# Designing a nanobody against a GspG domain protein

The target is a type II secretion system protein GspG C-terminal domain-containing protein from Verrucomicrobiota.

Target sequence: MRTLLLLALLVAALPGCKKRPAPEAPASVQPATPPDPQRDLAELSMAVRAYYLSQGKHPATLDDLVQARCIYRLPTAPPGKKYAIDAKKLEAVLVDQ

Starting nanobody, numbered sequentially along the chain: QVQLVESGGGLVQAGGSLRLSCAASGFKAGDVSVYWYRQAPGKEREWVAAIFQPLGPVRYADSVKGRFTISRDNAKNTVYLQMNSLKPEDTAVYYCNVITSDVNGVYVQYWGQGTQVTVSA

A model of the two together, with the target as the first chain:
């Protein structure tokens, strides 16, 4: 029991799902940029995969990725679109709203 | 320039074995998680196996557990998929896939061109 929990915590601390104090924001001060679905889908898909590794199950919602700290914040989708999880493909997809 | 090249596919009889290779260039395969996918004719692409970083745990789709083994050789910068007890339903083009950052720190998804696996009855 405790050994499995320690292994799960070590997995959660791996580069895919890192635990951080909530007040420490990333050091980036880059100016705001327009939505970039190709970049955002890659980042979200990395988070879906990291979540699957660390939690042993697929995320049910995009917010699960934030709660597990697999992604810092959810990107904004283009107008008329939304991001969704395709668990069978282990990735995020862009779909019509 | 990130590149993935799959090889090792071919025609094999049911019950046979094949070893697929995913040769990586432009990054260290030991630094990222690497994924195998497959796509059969007329079907959606599906995930098959993954080797995760940095500790290297592995995961498999239920349809291949116990038959397929993913591994990595860091000296050759190559990831392998050993496929045993092959079935006709394993017939597909097999792709390797990574997500890694470019020079600007932006994550990008990369795919290889694929290698055909055909399993005859």
């Amino acid at each position: 029991m405790r050994t499995l929990l320690l292994l799960a915590l070590l997995v959660a601390a791996l580069p895919g799902c890192k635990k951080r104090p909530a007040p420490e924001a990333p050091a980036s001060v880059q100016p705001a940029t327009p939505p970039d679905p190709q970049r955002d889908l890659a980042e979200l898909s990395m988070a879906v995969r990291a979540y699957y590794l660390s939690q042993g199950k697929h995320p049910a919602t995009l917010d699960d990725l934030v709660q597990a700290r697999c992604i810092y914040r959810l990107p904004t989708a283009p107008p008329g679109k939304k991001y969704a999880i395709d668990a069978k493909k282990l990735e995020a997809v862009l779909v019509d709203q | 320039q990130v590149q993935l090249v799959e090889s090792g596919g071919g025609l094999v009889q049911a019950g046979g074995s094949l070893r697929l290779s995913c040769a990586a260039s432009g990054f260290k395969a030991g630094d990222v998680s690497v994924y195998w996918y497959r796509q059969a004719p007329g079907k959606e692409r599906e995930w098959v196996a993954a080797i995760f970083q940095p500790l290297g745990p592995v995961r498999y789709a239920d349809s291949v557990k116990g038959r397929f083994t993913i591994s990595r050789d860091n000296a050759k910068n190559t990831v392998y998929l050993q496929m045993n007890s092959l079935k006709p339903e394993d017939t597909a083009v097999y792709y390797c896939n990574v997500i890694t950052s470019d020079v600007n720190g932006v994550y990008v998804q990369y795919w290889g061109q694929g290698t055909q696996v055909t399993v005859s009855a």

Every structure and binding change here is a computational prediction rather than a measurement.

## 1. P54L and R59K

The mutant under evaluation carries P54L and R59K, and it is predicted to bind more loosely than the starting design. Both positions lie in the binder's CDR2, where 54 has no lasting target contact as either residue. K59 keeps arginine's contact with target Y52 and adds L53, so the contacts do not explain the decline. Neither mutation is kept.

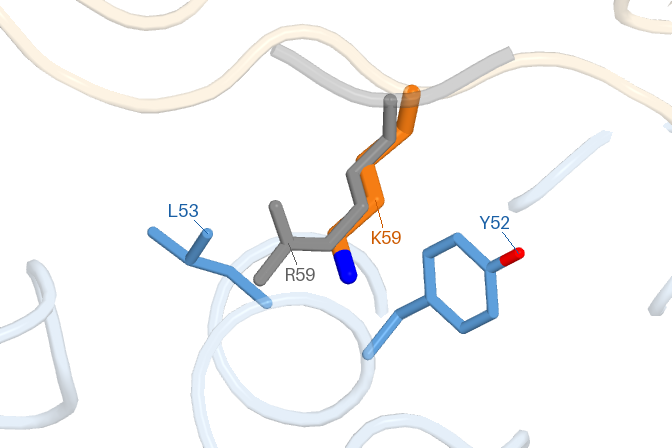
R59K beside target Y52 and L53, with the old side chain gray, the new one orange and target residues blue. These views use one predicted model apiece and draw its polar contacts as dashes; a bond that most other predictions lack is treated as absent in the text.

## 2. Y35K and F52Y

With Y35K and F52Y present, the predicted hold on the target loosens sharply, and both are dropped. Originally, binder Y35 in CDR1 lies against target R49 and L90, and binder F52 in CDR2 against R49 and L53. The mutant cannot be placed reliably. Replacing a ring with a positive charge beside an arginine is a plausible cause, though F52Y may contribute.

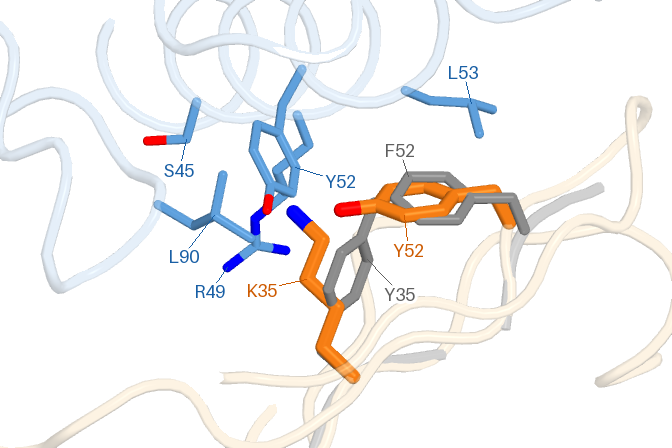
F52Y and Y35K laid onto the earlier pose, near target R49, Y52, L53 and L90.

## 3. Y35N and F52Y

For Y35N with F52Y, the predicted binding outlook is strongly negative. Again no dependable pose emerges, and the starting design stays. Asparagine is neutral, so charge cannot explain both results. Either the lost ring at binder position 35 or the shared F52Y could be responsible.

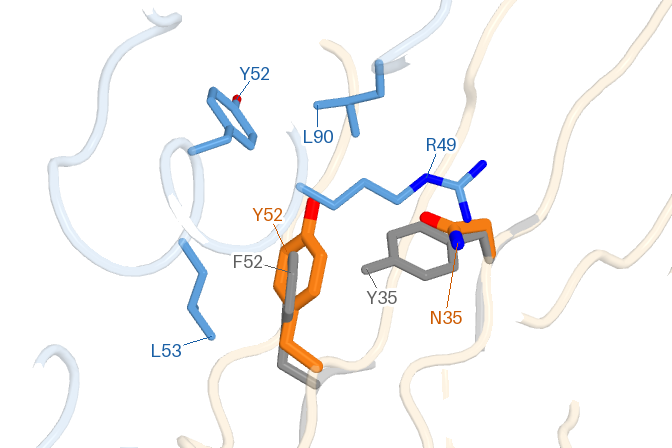
F52Y and Y35N laid onto the earlier pose, near target R49, Y52, L53 and L90.

## 4. Y35V and R59V

Swapped into the best design so far, Y35V and R59V impair predicted binding and are discarded. Binder V35 still meets target R49 and L90, and V59 still meets Y52. The binder's framework W47 gains contacts with target A87 and K88, but Q109 in CDR3 loses its hydrogen bond to R49. The smaller valines probably cover the same partners less fully.

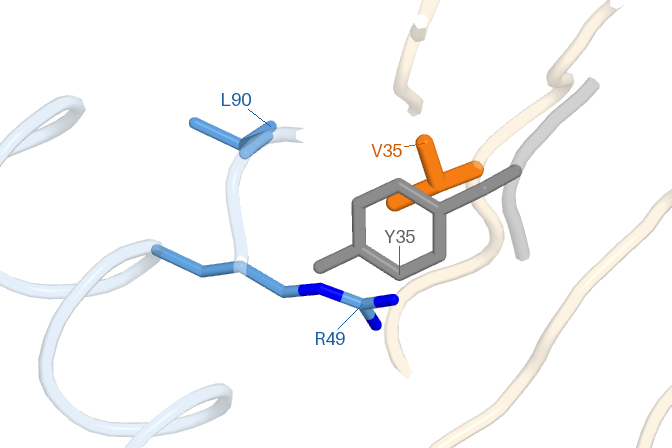
Y35V beside target R49 and L90.

## 5. P54A, N97Y and V108L

Here P54A, N97Y and V108L are evaluated, and the result is a far looser predicted binder with no trustworthy pose. None is kept. Binder P54 had no persistent contact, and V108 in CDR3 only grazed target A42. N97, also in CDR3, hydrogen-bonded to target R49, which makes a bulky tyrosine there the leading suspect.

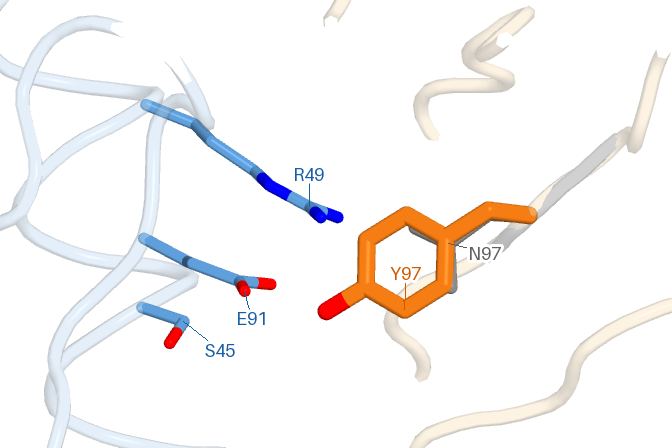
N97Y laid onto the earlier pose, near target S45, R49 and E91.

## 6. Y35W and S101R

Once Y35W and S101R are present, the predicted hold tightens, and this mutant becomes the best design so far. Binder W35 keeps tyrosine's partners, target R49 and L90, while position 101 in CDR3 makes no stable contact before or after. The gain comes despite losing the hydrogen bond from binder Q109 to R49. Tryptophan's broader ring may cover the arginine and leucine better, although its effect is not isolated.

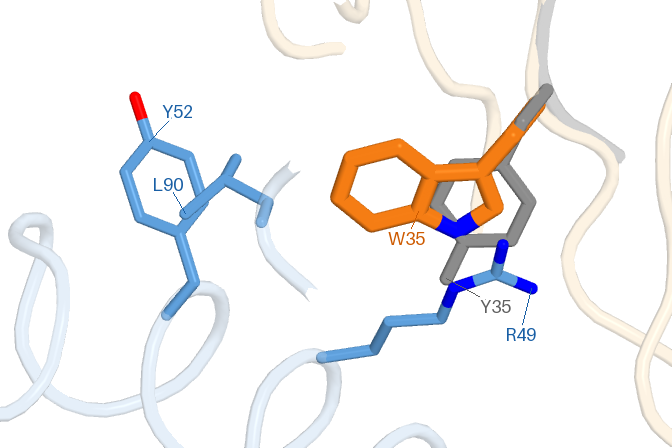
Y35W beside target R49, Y52 and L90.

## 7. W35G, F52I and N97Y

The computed outlook for W35G, F52I and N97Y is strongly negative, and all are dropped. The mutations remove both binder rings that rest on target R49 and replace the asparagine that hydrogen-bonds to it. No reliable pose remains. This suggests that the site around R49 matters, without showing which change costs most.

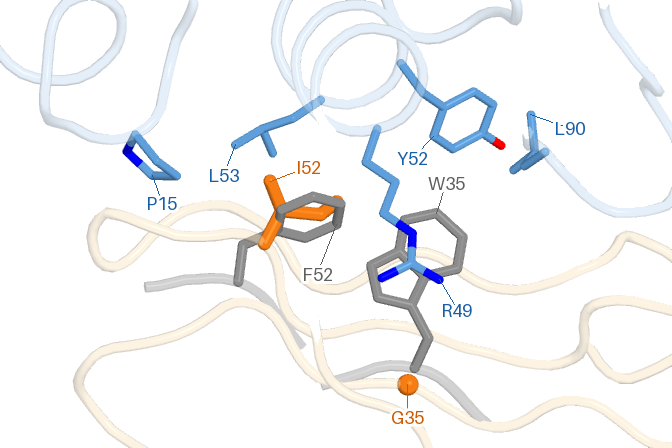
F52I and W35G laid onto the earlier pose, near target R49, Y52, L53 and L90.

## 8. F52S and V108T

Introduced into the best design so far, F52S and V108T boost predicted binding and are carried forward. Binder F52 lay against target R49 and L53, whereas S52 only brushes L53. T108, like valine, just reaches target A42. Meanwhile, binder W35 and R59 both gain contact with L53, so a small residue at 52 may let its neighbours settle closer. A ring there is evidently dispensable in this setting.

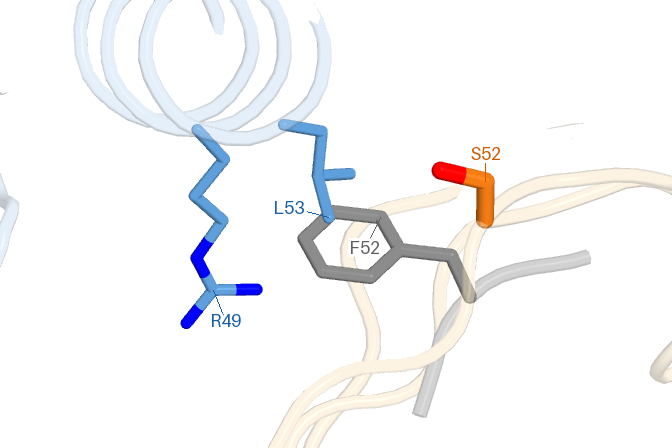
F52S beside target R49 and L53.

## 9. P54G, L55G and I99M

Evaluating P54G, L55G and I99M gives a tighter predicted binder, now the best design so far. In CDR3, binder M99 keeps isoleucine's contacts with target M46 and R49 and trades S45 for A42. In CDR2, P54 had skimmed target K19, but neither glycine holds a contact.

Binder R59 gains hydrogen bonds to the backbone of target Y52 and S54, and W47 forms a backbone-to-backbone bond with target K88. The glycines may relax the loop, and flexible methionine may fit the target helix better, but their shares cannot be separated.

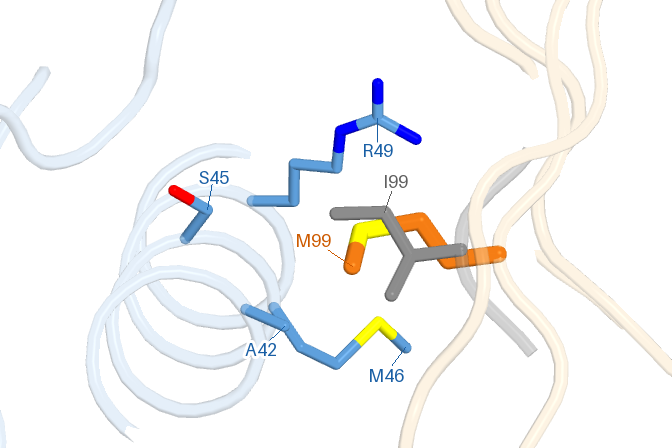
I99M beside target A42, S45, M46 and R49.

## 10. D31T, S33E and P57I

With D31T, S33E and P57I in place, the predicted hold loosens greatly, so none is kept. In the binder's CDR1, position 31 remains out of contact, while 33 moves from grazing target L53 to grazing M46 and R49. In CDR2, I57 loses proline's light touch on L53. The pose shifts, breaking hydrogen bonds from binder R59 to target Y52 and from the backbone of binder N104 to target R39. Glutamate may be too long or too charged for serine's place.

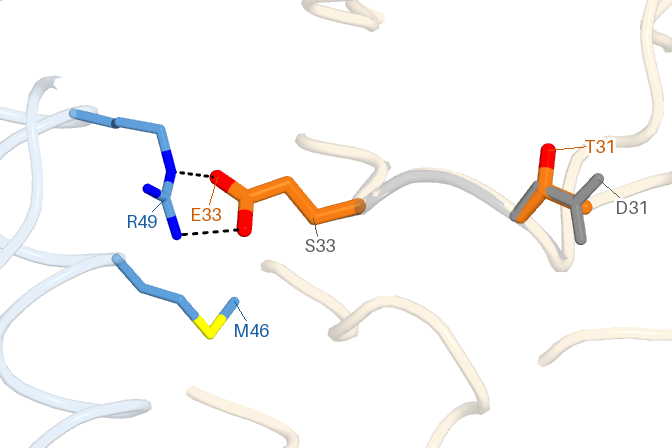
S33E and D31T near target M46 and R49, with the old binder laid onto the new pose.

## 11. S33E and Y107F

For S33E with Y107F, the predicted outlook is strongly negative, and both are discarded. Binder E33 now forms a salt bridge with target R20 and presses against A50 and L53. In CDR3, F107 keeps tyrosine's contacts with target E43 and M46 but loses A42. The binder's framework Y37 also loses its hydrogen bonds to target R49 and the K89 backbone. S33E is common to this mutant and the previous one, which suggests that it disturbs the fit even when it finds a charged partner.

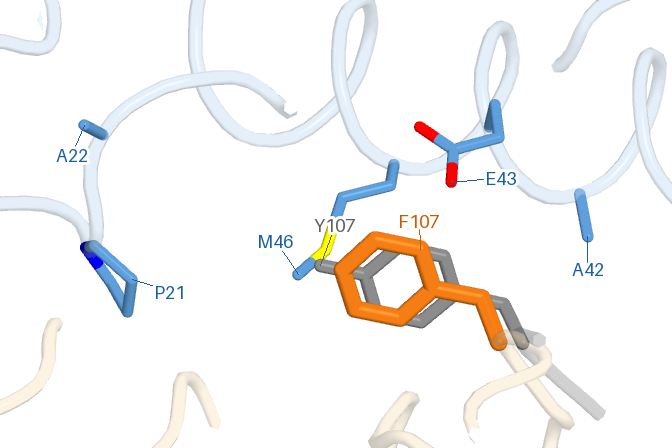
Y107F beside target A42, E43 and M46.

## 12. G55E and R59K

Added to the best design so far, G55E and R59K weaken predicted binding and are dropped. Binder position 55 stays clear of the target. K59 still lies against target Y52, L53 and G56 but loses arginine's hydrogen bonds to the backbone of Y52, L53 and S54. Binder N104 also releases target R39. Arginine's branched tip can bridge several carbonyls at a helix end, so charge alone seems insufficient.

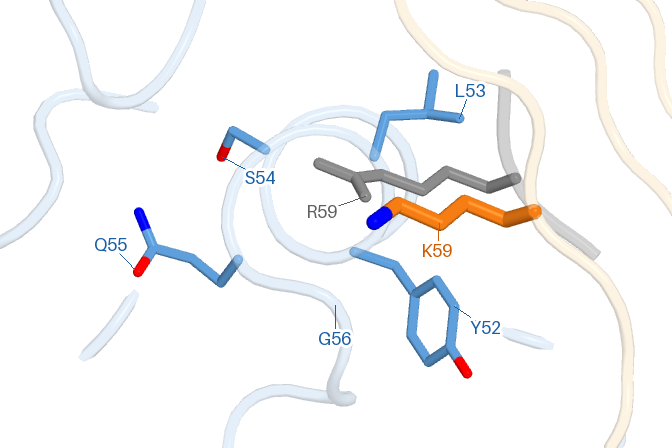
R59K beside target Y52 through G56.

## 13. R59N and N97D

The mutations evaluated are R59N and N97D, and the resulting binder is predicted to be much looser. Neither is kept. Binder D97 turns the hydrogen bond with target R49 into a salt bridge, but N59 retains only contact with target Y52, giving up all of arginine's backbone bonds. The pose shifts, and binder N104 loses target R39. Asparagine is probably too short at 59, and any benefit from D97 remains unknown.

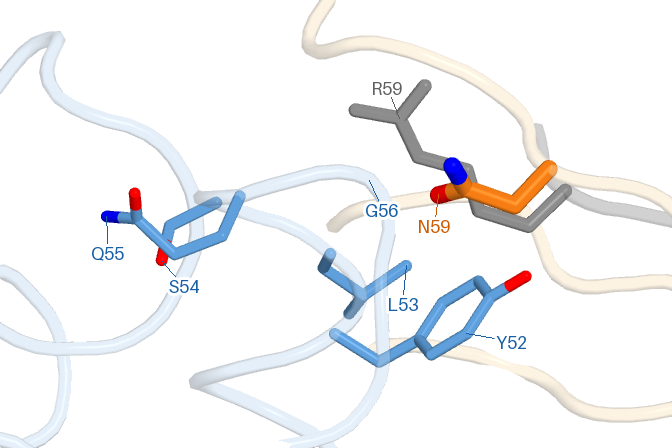
R59N beside target Y52 through G56.

## 14. R101F and N104E

When R101F and N104E are present in CDR3, the predicted hold loosens markedly, and both are dropped. Binder position 101 has no regular contact either way, while E104 loses the backbone hydrogen bond to target R39. Binder Q109 regains target R49, but R59 loses its bond to target Y52 and Y107 leaves A42. The more negative loop may sit poorly near target E43, though the contacts only partly explain so large a decline.

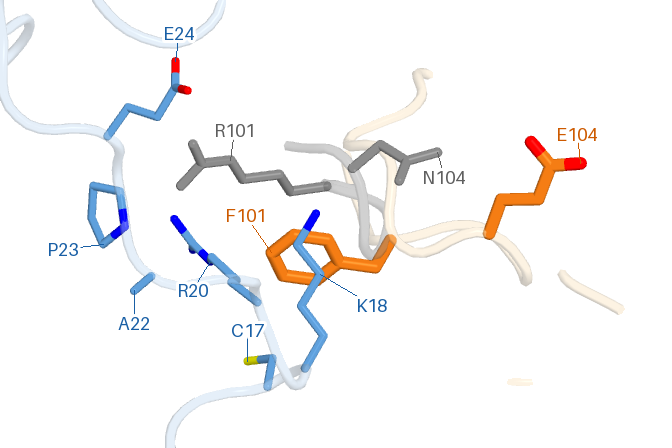
R101F and N104E near target C17, K18, R20 and E24.

## 15. W35G and Y107L

The computed outlook for W35G with Y107L is strongly negative, and the best design so far stands. Binder W35 covered target R49, L53 and L90, while Y107 covered A42, E43 and M46. The mutant has no credible pose. Glycine strips away the whole side chain at 35, which could be cause enough, so little can be concluded about leucine at 107.

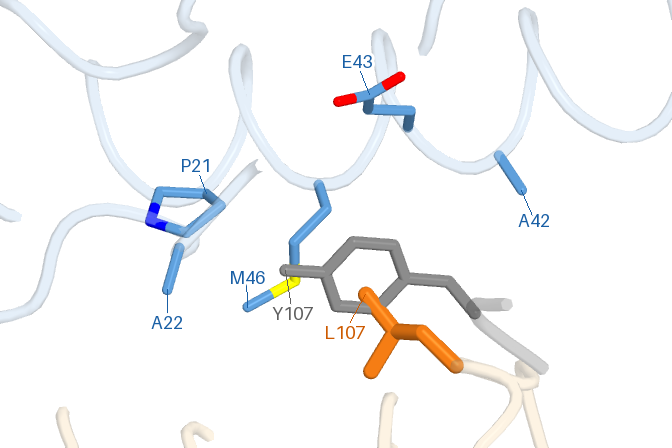
Y107L laid onto the earlier pose, near target A42, E43 and M46.

## 16. W35V and G55D

Swapped into the best design so far, W35V and G55D severely impair predicted binding and are discarded. Binder V35 reaches target R49 but no longer L53 or L90, and D55, like glycine, makes no lasting contact. Binder R59 loses target S54, M99 loses A42 and N104 loses R39. Valine appears too small to span this patch, although an acid in CDR2 may add to the cost.

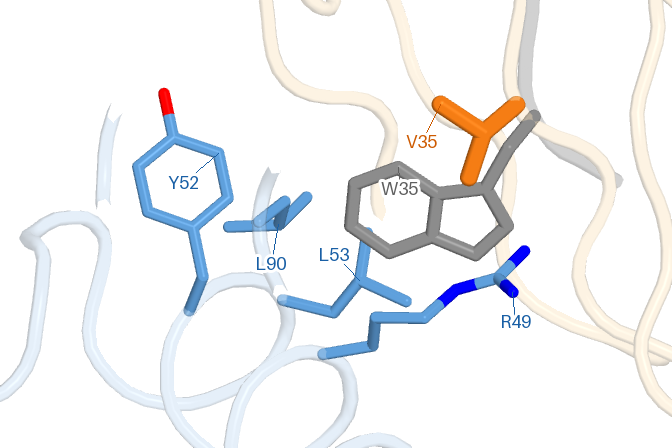
W35V beside target R49, Y52, L53 and L90.

## 17. T100I, V106R and Y107I

With T100I, V106R and Y107I under evaluation, the result is a tighter predicted binder, and all are kept. In CDR3, binder I107 preserves tyrosine's contacts with target A42, E43 and M46, so no ring seems necessary. I100 newly brushes M46, while R106 gives up valine's contact with target R39.

Binder N104 also releases R39, but R101 forms a salt bridge with target E43, M99 regains S45 and Q109 again hydrogen-bonds to R49. The loop seems to trade R39 for a better fit along the helix, with no single mutation clearly responsible.

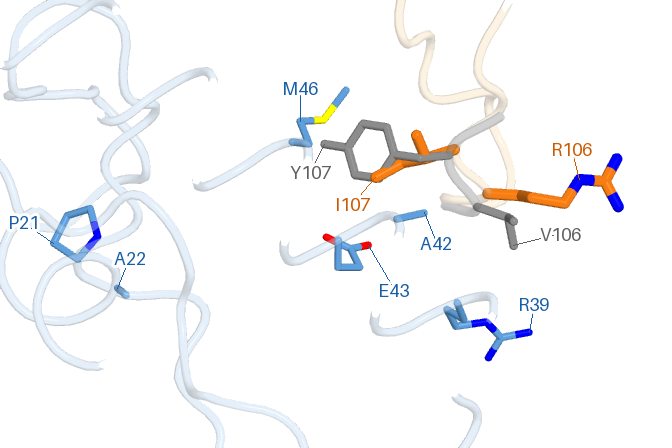
Y107I and V106R near target R39, A42, E43 and M46.

## What this target wants

Mutant 17 is the best overall, with a confidently modelled interface and far better predicted binding than the start. It carries Y35W, F52S, P54G, L55G, I99M, T100I, S101R, V106R, Y107I and V108T.

Final sequence: QVQLVESGGGLVQAGGSLRLSCAASGFKAGDVSVWWYRQAPGKEREWVAAISQGGGPVRYADSVKGRFTISRDNAKNTVYLQMNSLKPEDTAVYYCNVMIRDVNGRITQYWGQGTQVTVSA

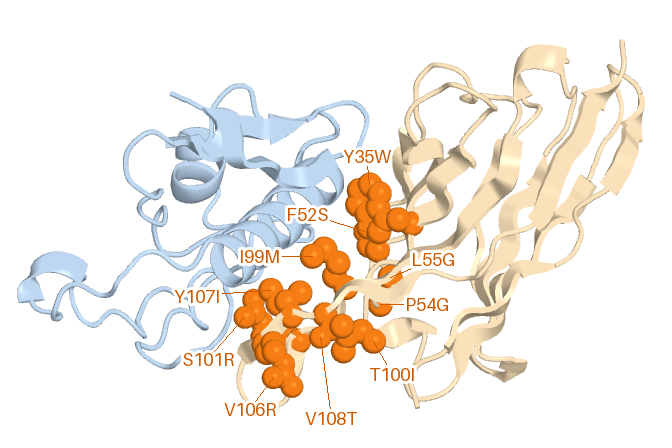
The whole final complex, with the target pale blue, the binder pale orange and side chains that differ from the start as orange spheres.

The predictions favor a binder built around target R49. A large aromatic at binder position 35, preferably tryptophan, spans R49, L53 and L90, while binder Y37, N97 and Q109 hydrogen-bond to the arginine. Binder 59 appears to need arginine to grip the target backbone from Y52 to S54, with small residues nearby at binder 52, 54 and 55.

Along target A42 to M46, the predictions favor nonpolar side chains at binder 99 and 107, with binder R101 pairing with target E43. Binder Y37, E44 and W47 engage the target's K88 to L90 region, although these framework positions were never varied.

The predictions argue against shrinking binder 35, replacing R59, or placing tyrosine at 52 or 97. Acids at binder 33, 55, 97 and 104 also appear only in poorer mutants. Because mutations always came in combination, these preferences are inferences, best supported at positions 35 and 59.